# Fitting a minibinder to 4-carboxymuconolactone decarboxylase

A polar, charged protein surface is awkward to bind, because its side chains are already well served by water and a partner must repay each group it covers. That was the problem at this site on an actinomycete 4-carboxymuconolactone decarboxylase, where an aspartate-rich helical surface lay beside a stretch bearing arginine and glutamine. All structures and binding outcomes here were computed, not measured.

Target sequence: MTDQTEQTDQTEQIHQGEQRRQVGGGRRAIGDVAPKLAELTDDVLFDDVWNRPGLAARDRSLVTVAALVAGGDADQLRFHLDHARKNGVTETELIEAITHLAFYAGWPKAMTAVTVAQQVFAG

Starting binder, 85 residues: SRSKVRSIISRVFRAVRAQLSQKLKPLAYEAQQRALAKFKGDDPKGLLEKLRKYFKKKAKKATDKKEKMIYKLAAKAAKKLKKAQ

Predicted starting complex, target first:
């Protein structure tokens, strides 16, 4: 096999990057395996529920992080700690929220959440 | 189908929100819901062109500055997505 098949057309890479940005994050992550879940994630969860005006996106992030800390869902917590920062929640506020939750969700859940937060904040 | 119509409209407004600051993103919600209600029974084929025309008309009629901006962005997004097909 020649190395010519490994060379990437910069125009194709740029064009594919633009197409990926138009496709939602759920479809990018799980669309091949779980297309219906990906559709609901993108079109209903993020494009509808998260954009409803009755609760600000920042507050939705704090609620979501709290649920994931309490449930012990470290992989989804990683995504939602980053998403919360994009919605204007500070790293200090996220640590305060986790500290608070130690008393309501349990100490081991809070310790796991701090570990995930350290990884997300390090970058 | 209804899920395909929803997906197309969601793609348009995802592109609209990408052009907005975080503070302004919620302003697109009502416009998105109005479009969903208006086109829920439509054929997905050709929907982007129908949406483009609908959003241009809404932008012309809008008197609120932010509402007008939202519909202008939605028309532009529908045009861009149609060209990408």
């Amino acid at each position: 096999m020649t190395d010519q098949t490994e060379q990437t057309d910069q125009t194709e890479q740029i064009h594919q990057g633009e197409q990926r940005r138009q496709v939602g994050g759920g479809r990018r992550a799980i669309g091949d395996v779980a297309p219906k879940l990906a559709e609901l994630t993108d079109d209903v969860l993020f494009d509808d529920v998260w954009n409803r005006p009755g609760l600000a996106a920042r507050d939705r992030s704090l609620v979501t992080v709290a649920a994931l800390v309490a449930g012990g869902d470290a992989d989804q917590l990683r995504f939602h700690l980053d998403h919360a920062r994009k919605n204007g929640v500070t790293e200090t506020e996220l640590i305060e929220a986790i500290t608070h939750l130690a008393f309501y969700a349990g100490w081991p859940k809070a310790m796991t959440a701090v570990t995930v937060a350290q990884q997300v904040f390090a970058g | 189908s209804r899920s395909k119509v929803r997906s197309i409209i969601s793609r348009v407004f995802r592109a609209v929100r990408a052009q907005l600051s975080q503070k302004l993103k919620p302003l697109a919600y009502e416009a998105q819901q109005r479009a969903l209600a208006k086109f829920k029974g439509d054929d997905p084929k050709g929907l982007l062109e129908k949406l483009r025309k609908y959003f241009k008309k809404k932008a012309k009629k809008a008197t609120d500055k932010k509402e007008k901006m939202i519909y202008k962005l939605a028309a532009k997004a529908a045009k861009k997505l149609k060209k990408a097909q």

At the start, the binder's helix 1 lay along the target's Glu39, Asp43 and Asp47, while its helix 2 reached the target's Asp48 and the residues from Asn51 to Pro53. Every swap was made in the binder, on the running best of the time.

## 1. Ala15 to Thr and Lys66 to Asp

The mutant with Ala15 to Thr and Lys66 to Asp was predicted to bind more avidly than the starting design, and became the running best. Neither original residue had a steady contact. Thr15, on helix 1, now grazed the target's Gln22, while Asp66, on helix 4, made no lasting contact. Elsewhere, binder Arg14 gained a hydrogen bond to the target's Val23 backbone and binder Lys80 a salt bridge to its Glu18, although binder Leu81 stopped packing against its Gln22. These indirect gains may have helped, but neither swap could be credited alone.

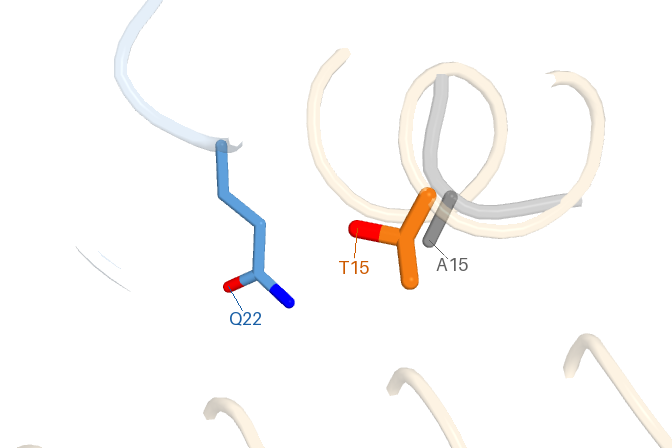
Ala15 to Thr beside the target's Gln22, with the old side chain in gray, the new one in orange and target residues in blue. In every panel, a dashed line is a polar contact in that particular model; a bond that most other predictions lack is treated as absent in the text.

## 2. Arg11 to Glu and Ala84 to Phe

Upon swapping Arg11 to Glu and Ala84 to Phe, the complex was predicted to form less readily, and the pair was dropped. On helix 1, Arg11 had rested against the target's Gln22 and hydrogen-bonded to its backbone; Glu11 instead formed a salt bridge with target Arg21. On helix 4, Ala84 had only brushed target Gln19, whereas Phe84 lay against target Arg20 and Arg21. The binder shifted, losing contacts with the target's Val23, Val44 and Asp47, which may have outweighed the gains.

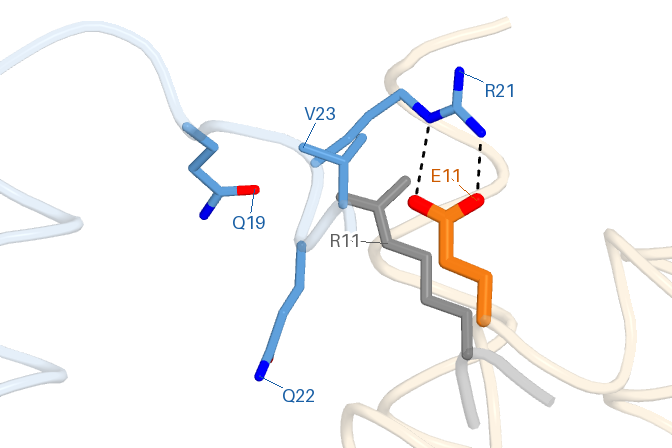
Arg11 to Glu with the target's Gln19, Arg21, Gln22 and Val23.

## 3. Gln32 to Lys and Lys40 to Glu

Against the target, the mutant carrying Gln32 to Lys and Lys40 to Glu performed worse in the prediction than the running best, and was set aside. On helix 2, Lys32 turned a glancing contact with target Asp47 into a hydrogen bond to its backbone. However, binder Ser10 and Arg17 lost their hydrogen bond and salt bridge, respectively, to that aspartate. Loop position 40 had no steady contact either way, though an added negative charge might have been unwelcome at an acidic site.

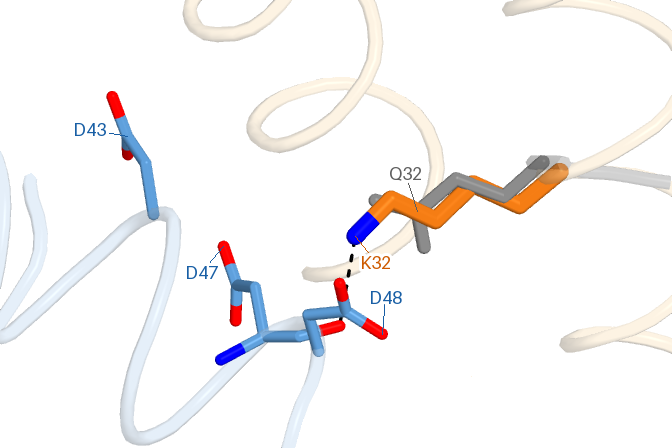
Gln32 to Lys with the target's Asp43, Asp47 and Asp48.

## 4. Arg11 to Trp

Introducing Arg11 to Trp was expected to leave binding intact, and the running best stayed unchanged. Tryptophan kept the packing against target Gln22 but gave up the hydrogen bond to its backbone. Polar contacts from other binder residues to the target's Glu18, Val23 and Asp47 also lapsed. Position 11 apparently did not need a positive charge, and the broad ring may have made up for some of the losses.

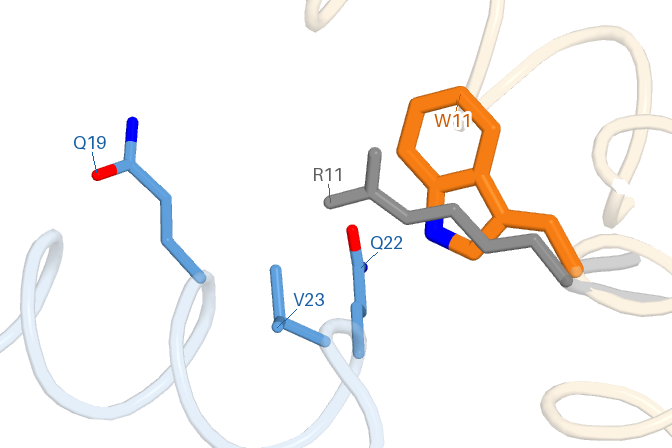
Arg11 to Trp with the target's Gln19, Gln22 and Val23.

## 5. Arg14 to Glu

When the binder took on Arg14 to Glu, the predicted result was a large loss of binding, and the swap was discarded. From helix 1, Arg14 had formed salt bridges with the target's Asp43 and Asp47 and hydrogen bonds to the backbone of its Gln22 and Val23. The mutant could not be placed reliably. Glutamate could not donate those bonds and would probably have repelled the aspartates, whatever it gained from the nearby target Arg27.

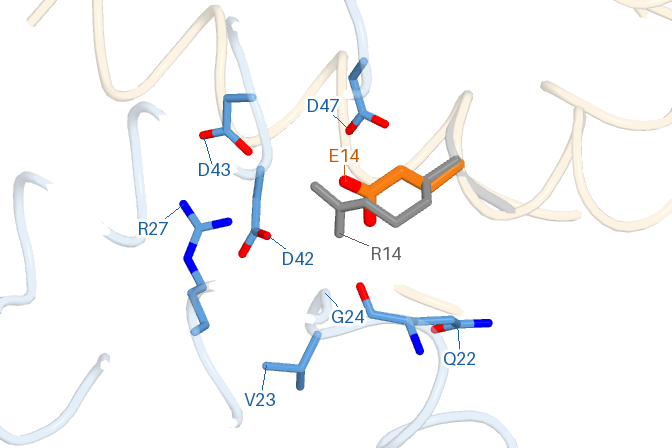
Arg14 to Glu, laid onto the earlier design's pose, with target residues including Gln22, Val23, Arg27, Asp43 and Asp47.

## 6. Arg11 to Asn and Lys80 to Tyr

After Arg11 to Asn and Lys80 to Tyr, the binder showed a large loss in predicted affinity relative to the running best, and neither swap was kept. Arg11 had held target Gln22, and Lys80, on helix 4, had paired with target Glu18. Asparagine had less reach and tyrosine no charge, but no dependable pose emerged to show their contacts. Mutant 4 had tolerated losing both polar interactions, so their absence alone did not explain the drop.

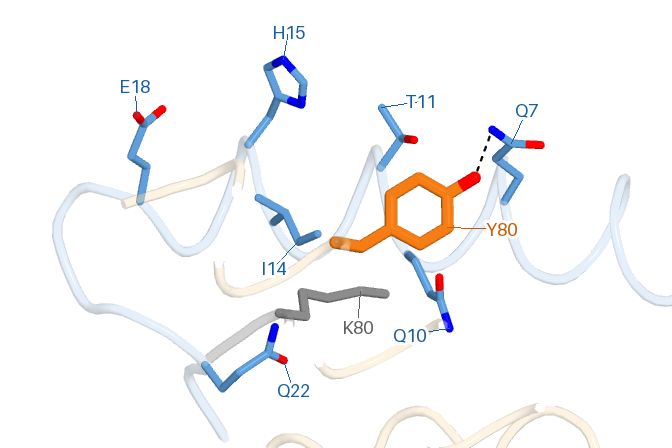
Lys80 to Tyr with target residues including Ile14, His15, Glu18 and Gln22.

## 7. Gln32 to His and Ala84 to Trp

The mutant with Gln32 to His and Ala84 to Trp was predicted to bind about as well as the running best, which stayed in place. Like glutamine, His32 only skimmed target Asp47. Trp84 covered far more than alanine had, lying against the target's His15, Glu18 and Gln19, while binder Ser10 lost its hydrogen bond to target Asp47. Extra contact with this polar stretch brought no evident net benefit.

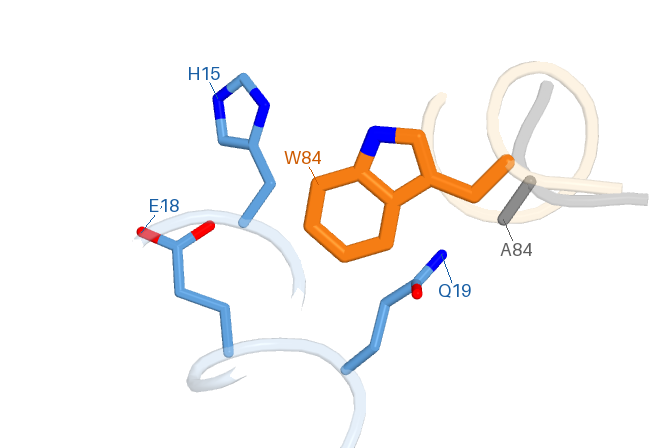
Ala84 to Trp with the target's His15, Glu18 and Gln19.

## 8. Ser10 to Thr and Tyr29 to Leu

Upon swapping Ser10 to Thr and Tyr29 to Leu, the complex was predicted to form far less readily, and both swaps were dropped. Ser10, on helix 1, had sat against the target's Asp43 and Asp47. Tyr29, on helix 2, had lain across target Asp48, Asn51, Arg52 and Pro53, hydrogen-bonding to Asp48 and Arg52. The mutant had no trustworthy pose. Losing tyrosine's ring and hydroxyl was a plausible cause, but threonine's extra methyl could also have crowded the aspartates.

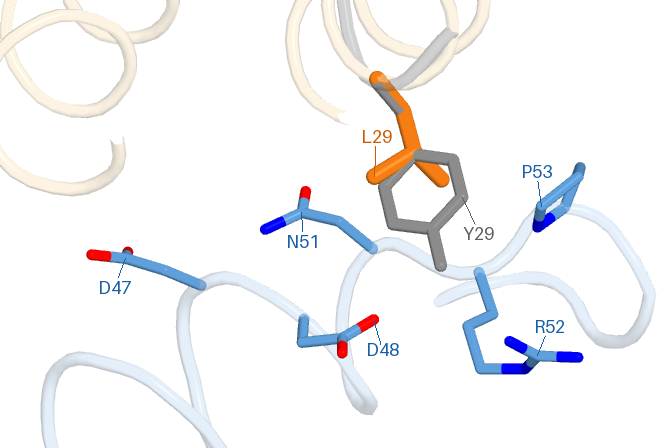
Tyr29 to Leu, laid onto the earlier design's pose, with the target's Asp47, Asp48, Asn51, Arg52 and Pro53.

## 9. Gln32 to Arg

Against the target, the Gln32 to Arg mutant performed far better in the prediction than the running best, and replaced it. Where glutamine had hardly reached target Asp47, arginine packed against it and hydrogen-bonded to the backbone of target Asp43. Nearby contacts rearranged: binder Ser10 let go of target Asp47, and binder Arg17 traded its salt bridge there for a hydrogen bond to target Asn51. Arginine's length and flat, charged tip probably suited this acidic surface better than glutamine, histidine or lysine had.

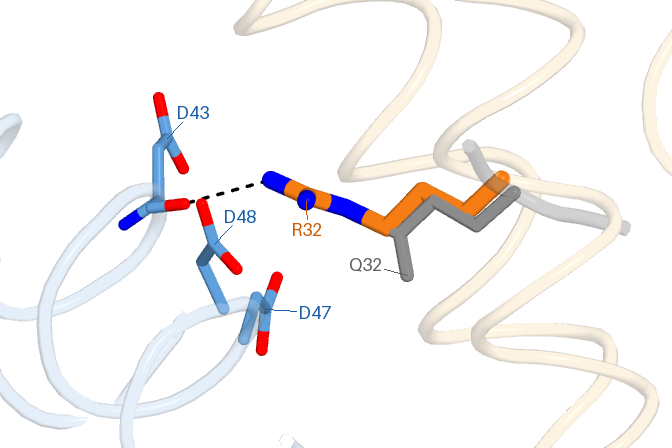
Gln32 to Arg with the target's Asp43, Asp47 and Asp48.

## 10. Leu81 to Asn

Introducing Leu81 to Asn was expected to leave binding essentially as it was, and the swap was not adopted. Both side chains only grazed target Gln22 from helix 4. So marginal a contact apparently had little preference between a greasy residue and a polar one.

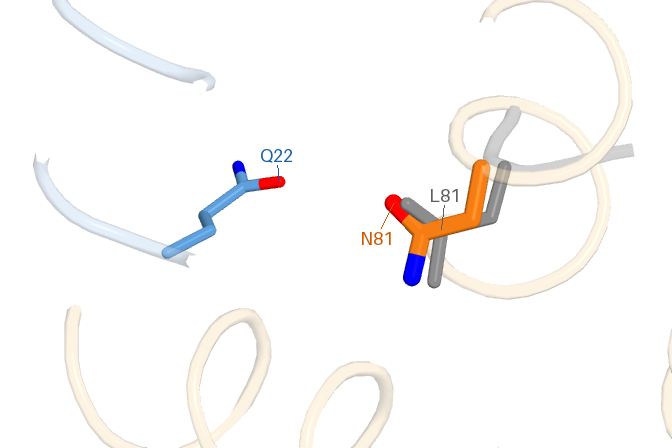
Leu81 to Asn beside the target's Gln22.

## 11. Gln33 to Arg and Lys40 to Glu

When the binder took on Gln33 to Arg and Lys40 to Glu, the predicted result was a loss of binding, so the running best stood. On helix 2, Gln33 had lightly touched target Asp48, but Arg33 found no steady partner, and position 40 again had none. The contacts explained little. Glu40 had also appeared in mutant 3, making it a suspect, though it was never tested alone.

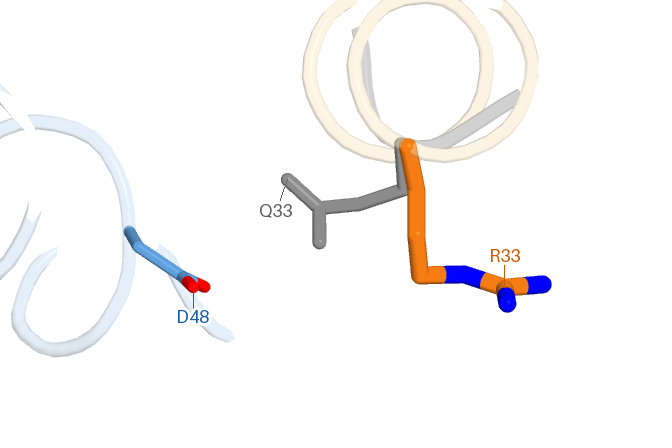
Gln33 to Arg near the target's Asp48.

## 12. Arg14 to Phe

After Arg14 to Phe, the binder showed a large loss in predicted affinity, and arginine was retained. The ring lay against the target's Gln22, Val23 and Gly24, but offered neither arginine's backbone hydrogen bonds nor its salt bridges to target Asp43 and Asp47. Binder Ser10 and Arg17 re-engaged target Asp47, evidently without compensating. Packing alone seemed insufficient here.

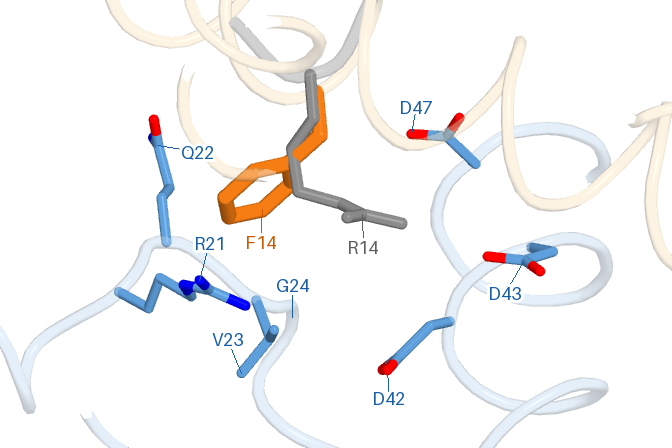
Arg14 to Phe with target residues including Gln22, Val23, Gly24, Asp43 and Asp47.

## 13. Arg14 to Thr

The Arg14 to Thr mutant was predicted to bind far less avidly than the running best, and was discarded. Threonine hydrogen-bonded to target Asp47 but lost arginine's hold on target Asp43 and on the loop from Gln22 to Gly24. Binder Thr15 also released target Gln22. A short, neutral side chain presumably could not link the target's loop to its acidic helix.

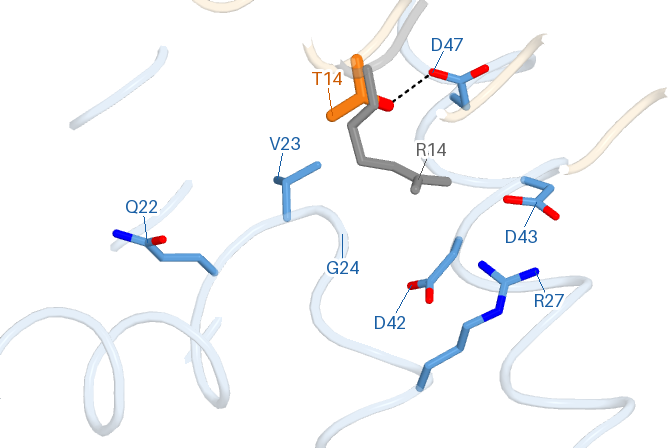
Arg14 to Thr with target residues including Gln22, Val23, Gly24, Asp43 and Asp47.

## 14. Arg32 to Lys and Gln33 to Arg

Upon swapping Arg32 to Lys and Gln33 to Arg, the complex was predicted to form far less readily, and the pair was dropped. Lys32 bonded to the backbone of target Asp47, giving up arginine's packing there and its bond to the target's Asp43 backbone. Arg33 again lost glutamine's light touch on target Asp48, and binder Arg14 loosened its hold on the target's loop. Together with mutant 3, this suggested that position 32 needed arginine's shape as well as its charge, although lysine was never tried alone.

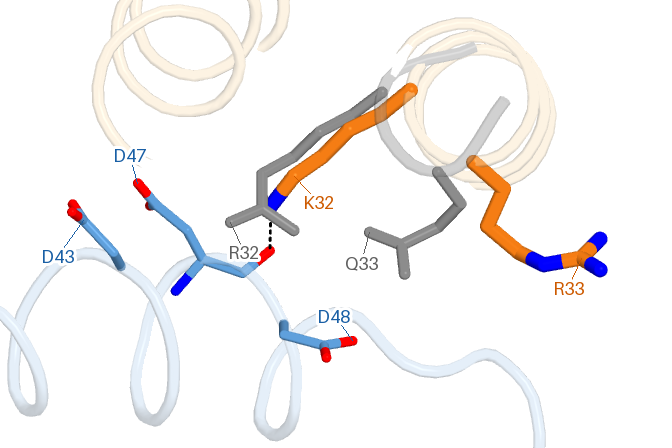
Arg32 to Lys and Gln33 to Arg with the target's Asp43, Asp47 and Asp48.

## 15. Arg14 to Leu

Against the target, the Arg14 to Leu mutant performed far worse in the prediction than the running best, and was not kept. No reliable pose was found. Leucine had nothing to offer the target's aspartates or loop backbone. Like glutamate, phenylalanine and threonine, it lacked the combination of reach, positive charge and hydrogen-bond donors that probably made arginine fit.

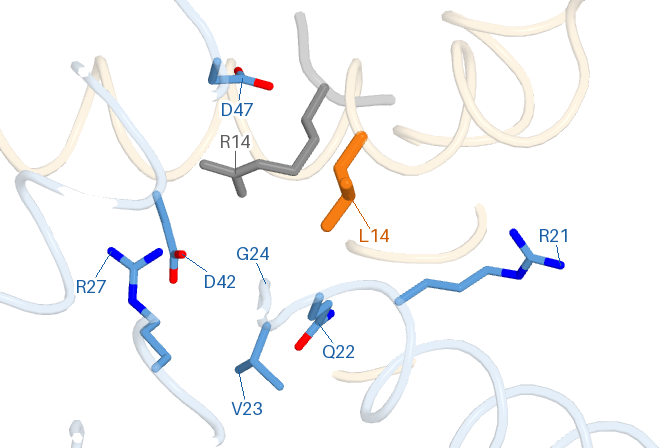
Arg14 to Leu with target residues including Gln22, Val23, Gly24, Arg27 and Asp47.

## 16. Arg11 to Glu and Leu73 to Ser

Introducing Arg11 to Glu and Leu73 to Ser was expected to raise binding, and this mutant became the running best. By then Arg11 only brushed the target's Gln19, Gln22 and Val23, whereas Glu11 formed a salt bridge with target Arg21. Position 73, on helix 4, had no steady contact before or after. Binder Ala18 took over packing against target Gln22 from Thr15.

The same salt bridge had appeared in mutant 2, with the opposite outcome. This time Arg11 had less to give up, Arg32 was present and Phe84 was absent. Any of these might have mattered, as might Ser73.

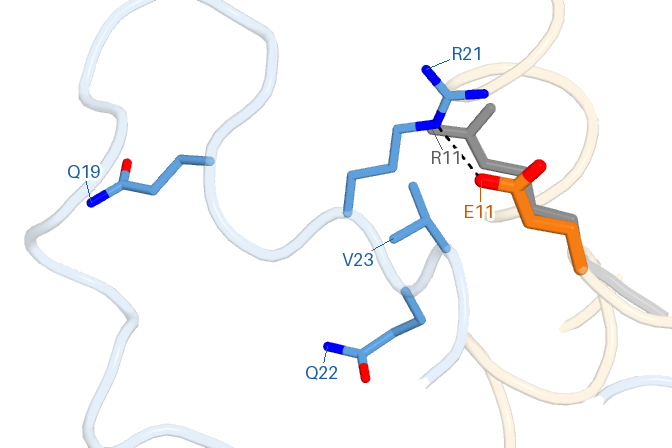
Arg11 to Glu with the target's Gln19, Arg21, Gln22 and Val23.

## 17. Glu30 to Lys and Lys76 to Arg

When the binder took on Glu30 to Lys and Lys76 to Arg, the predicted result was no real change in binding, and the running best stood. On helix 2, Glu30 had just grazed target Pro53, and Lys30 made no lasting contact. Position 76, on helix 4, had none with either residue. Both swaps probably lay too far from the core of the interface to matter.

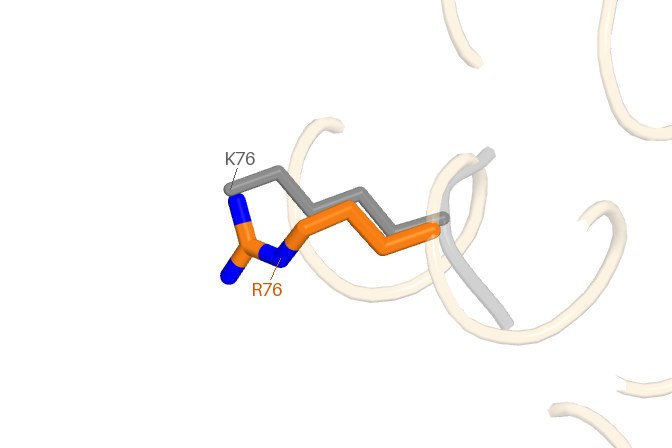
Lys76 to Arg, with no target residue close enough to be drawn.

## The overall best design

Mutant 16 was the best overall, with a confidently modelled interface and far better predicted binding than the start. It carried Arg11 to Glu, Ala15 to Thr, Gln32 to Arg, Lys66 to Asp and Leu73 to Ser.

Final sequence: SRSKVRSIISEVFRTVRAQLSQKLKPLAYEARQRALAKFKGDDPKGLLEKLRKYFKKKAKKATDKDEKMIYKSAAKAAKKLKKAQ

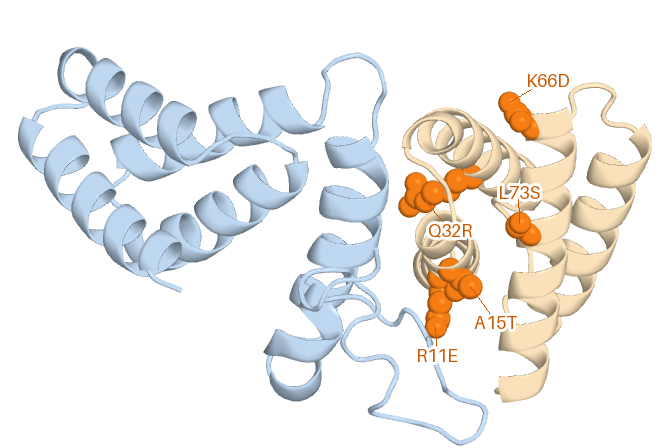
The whole final complex, with the target in pale blue, the binder in pale orange and side chains that differ from the start as orange spheres.

## What this target wants from a binder

Above all, the predictions favored arginine at binder positions 14 and 32. Arg14 tied the target's Asp43 and Asp47 to its loop backbone, and Arg32 lay against target Asp47 while bonding to the Asp43 backbone. Binder Tyr29, spread over target Asp48, Asn51, Arg52 and Pro53, looked worth keeping for its ring and hydroxyl, as did the small Ser10, though these were only changed together.

Binder Arg6, Ser7 and Arg17 supplied polar contacts to the target's Glu39, Asp43 and Asn51, respectively, but went untested. At binder position 11, glutamate paired with target Arg21, with a predicted benefit that depended on context.

The predictions argued against any of the replacements tried for Arg14 and, less firmly, against Lys32, Arg33 and Glu40 in the binder. Mutants adding aromatic bulk on helix 4 or positive charge without a partner brought no predicted gain. What the models favored was charge that reached a specific target group.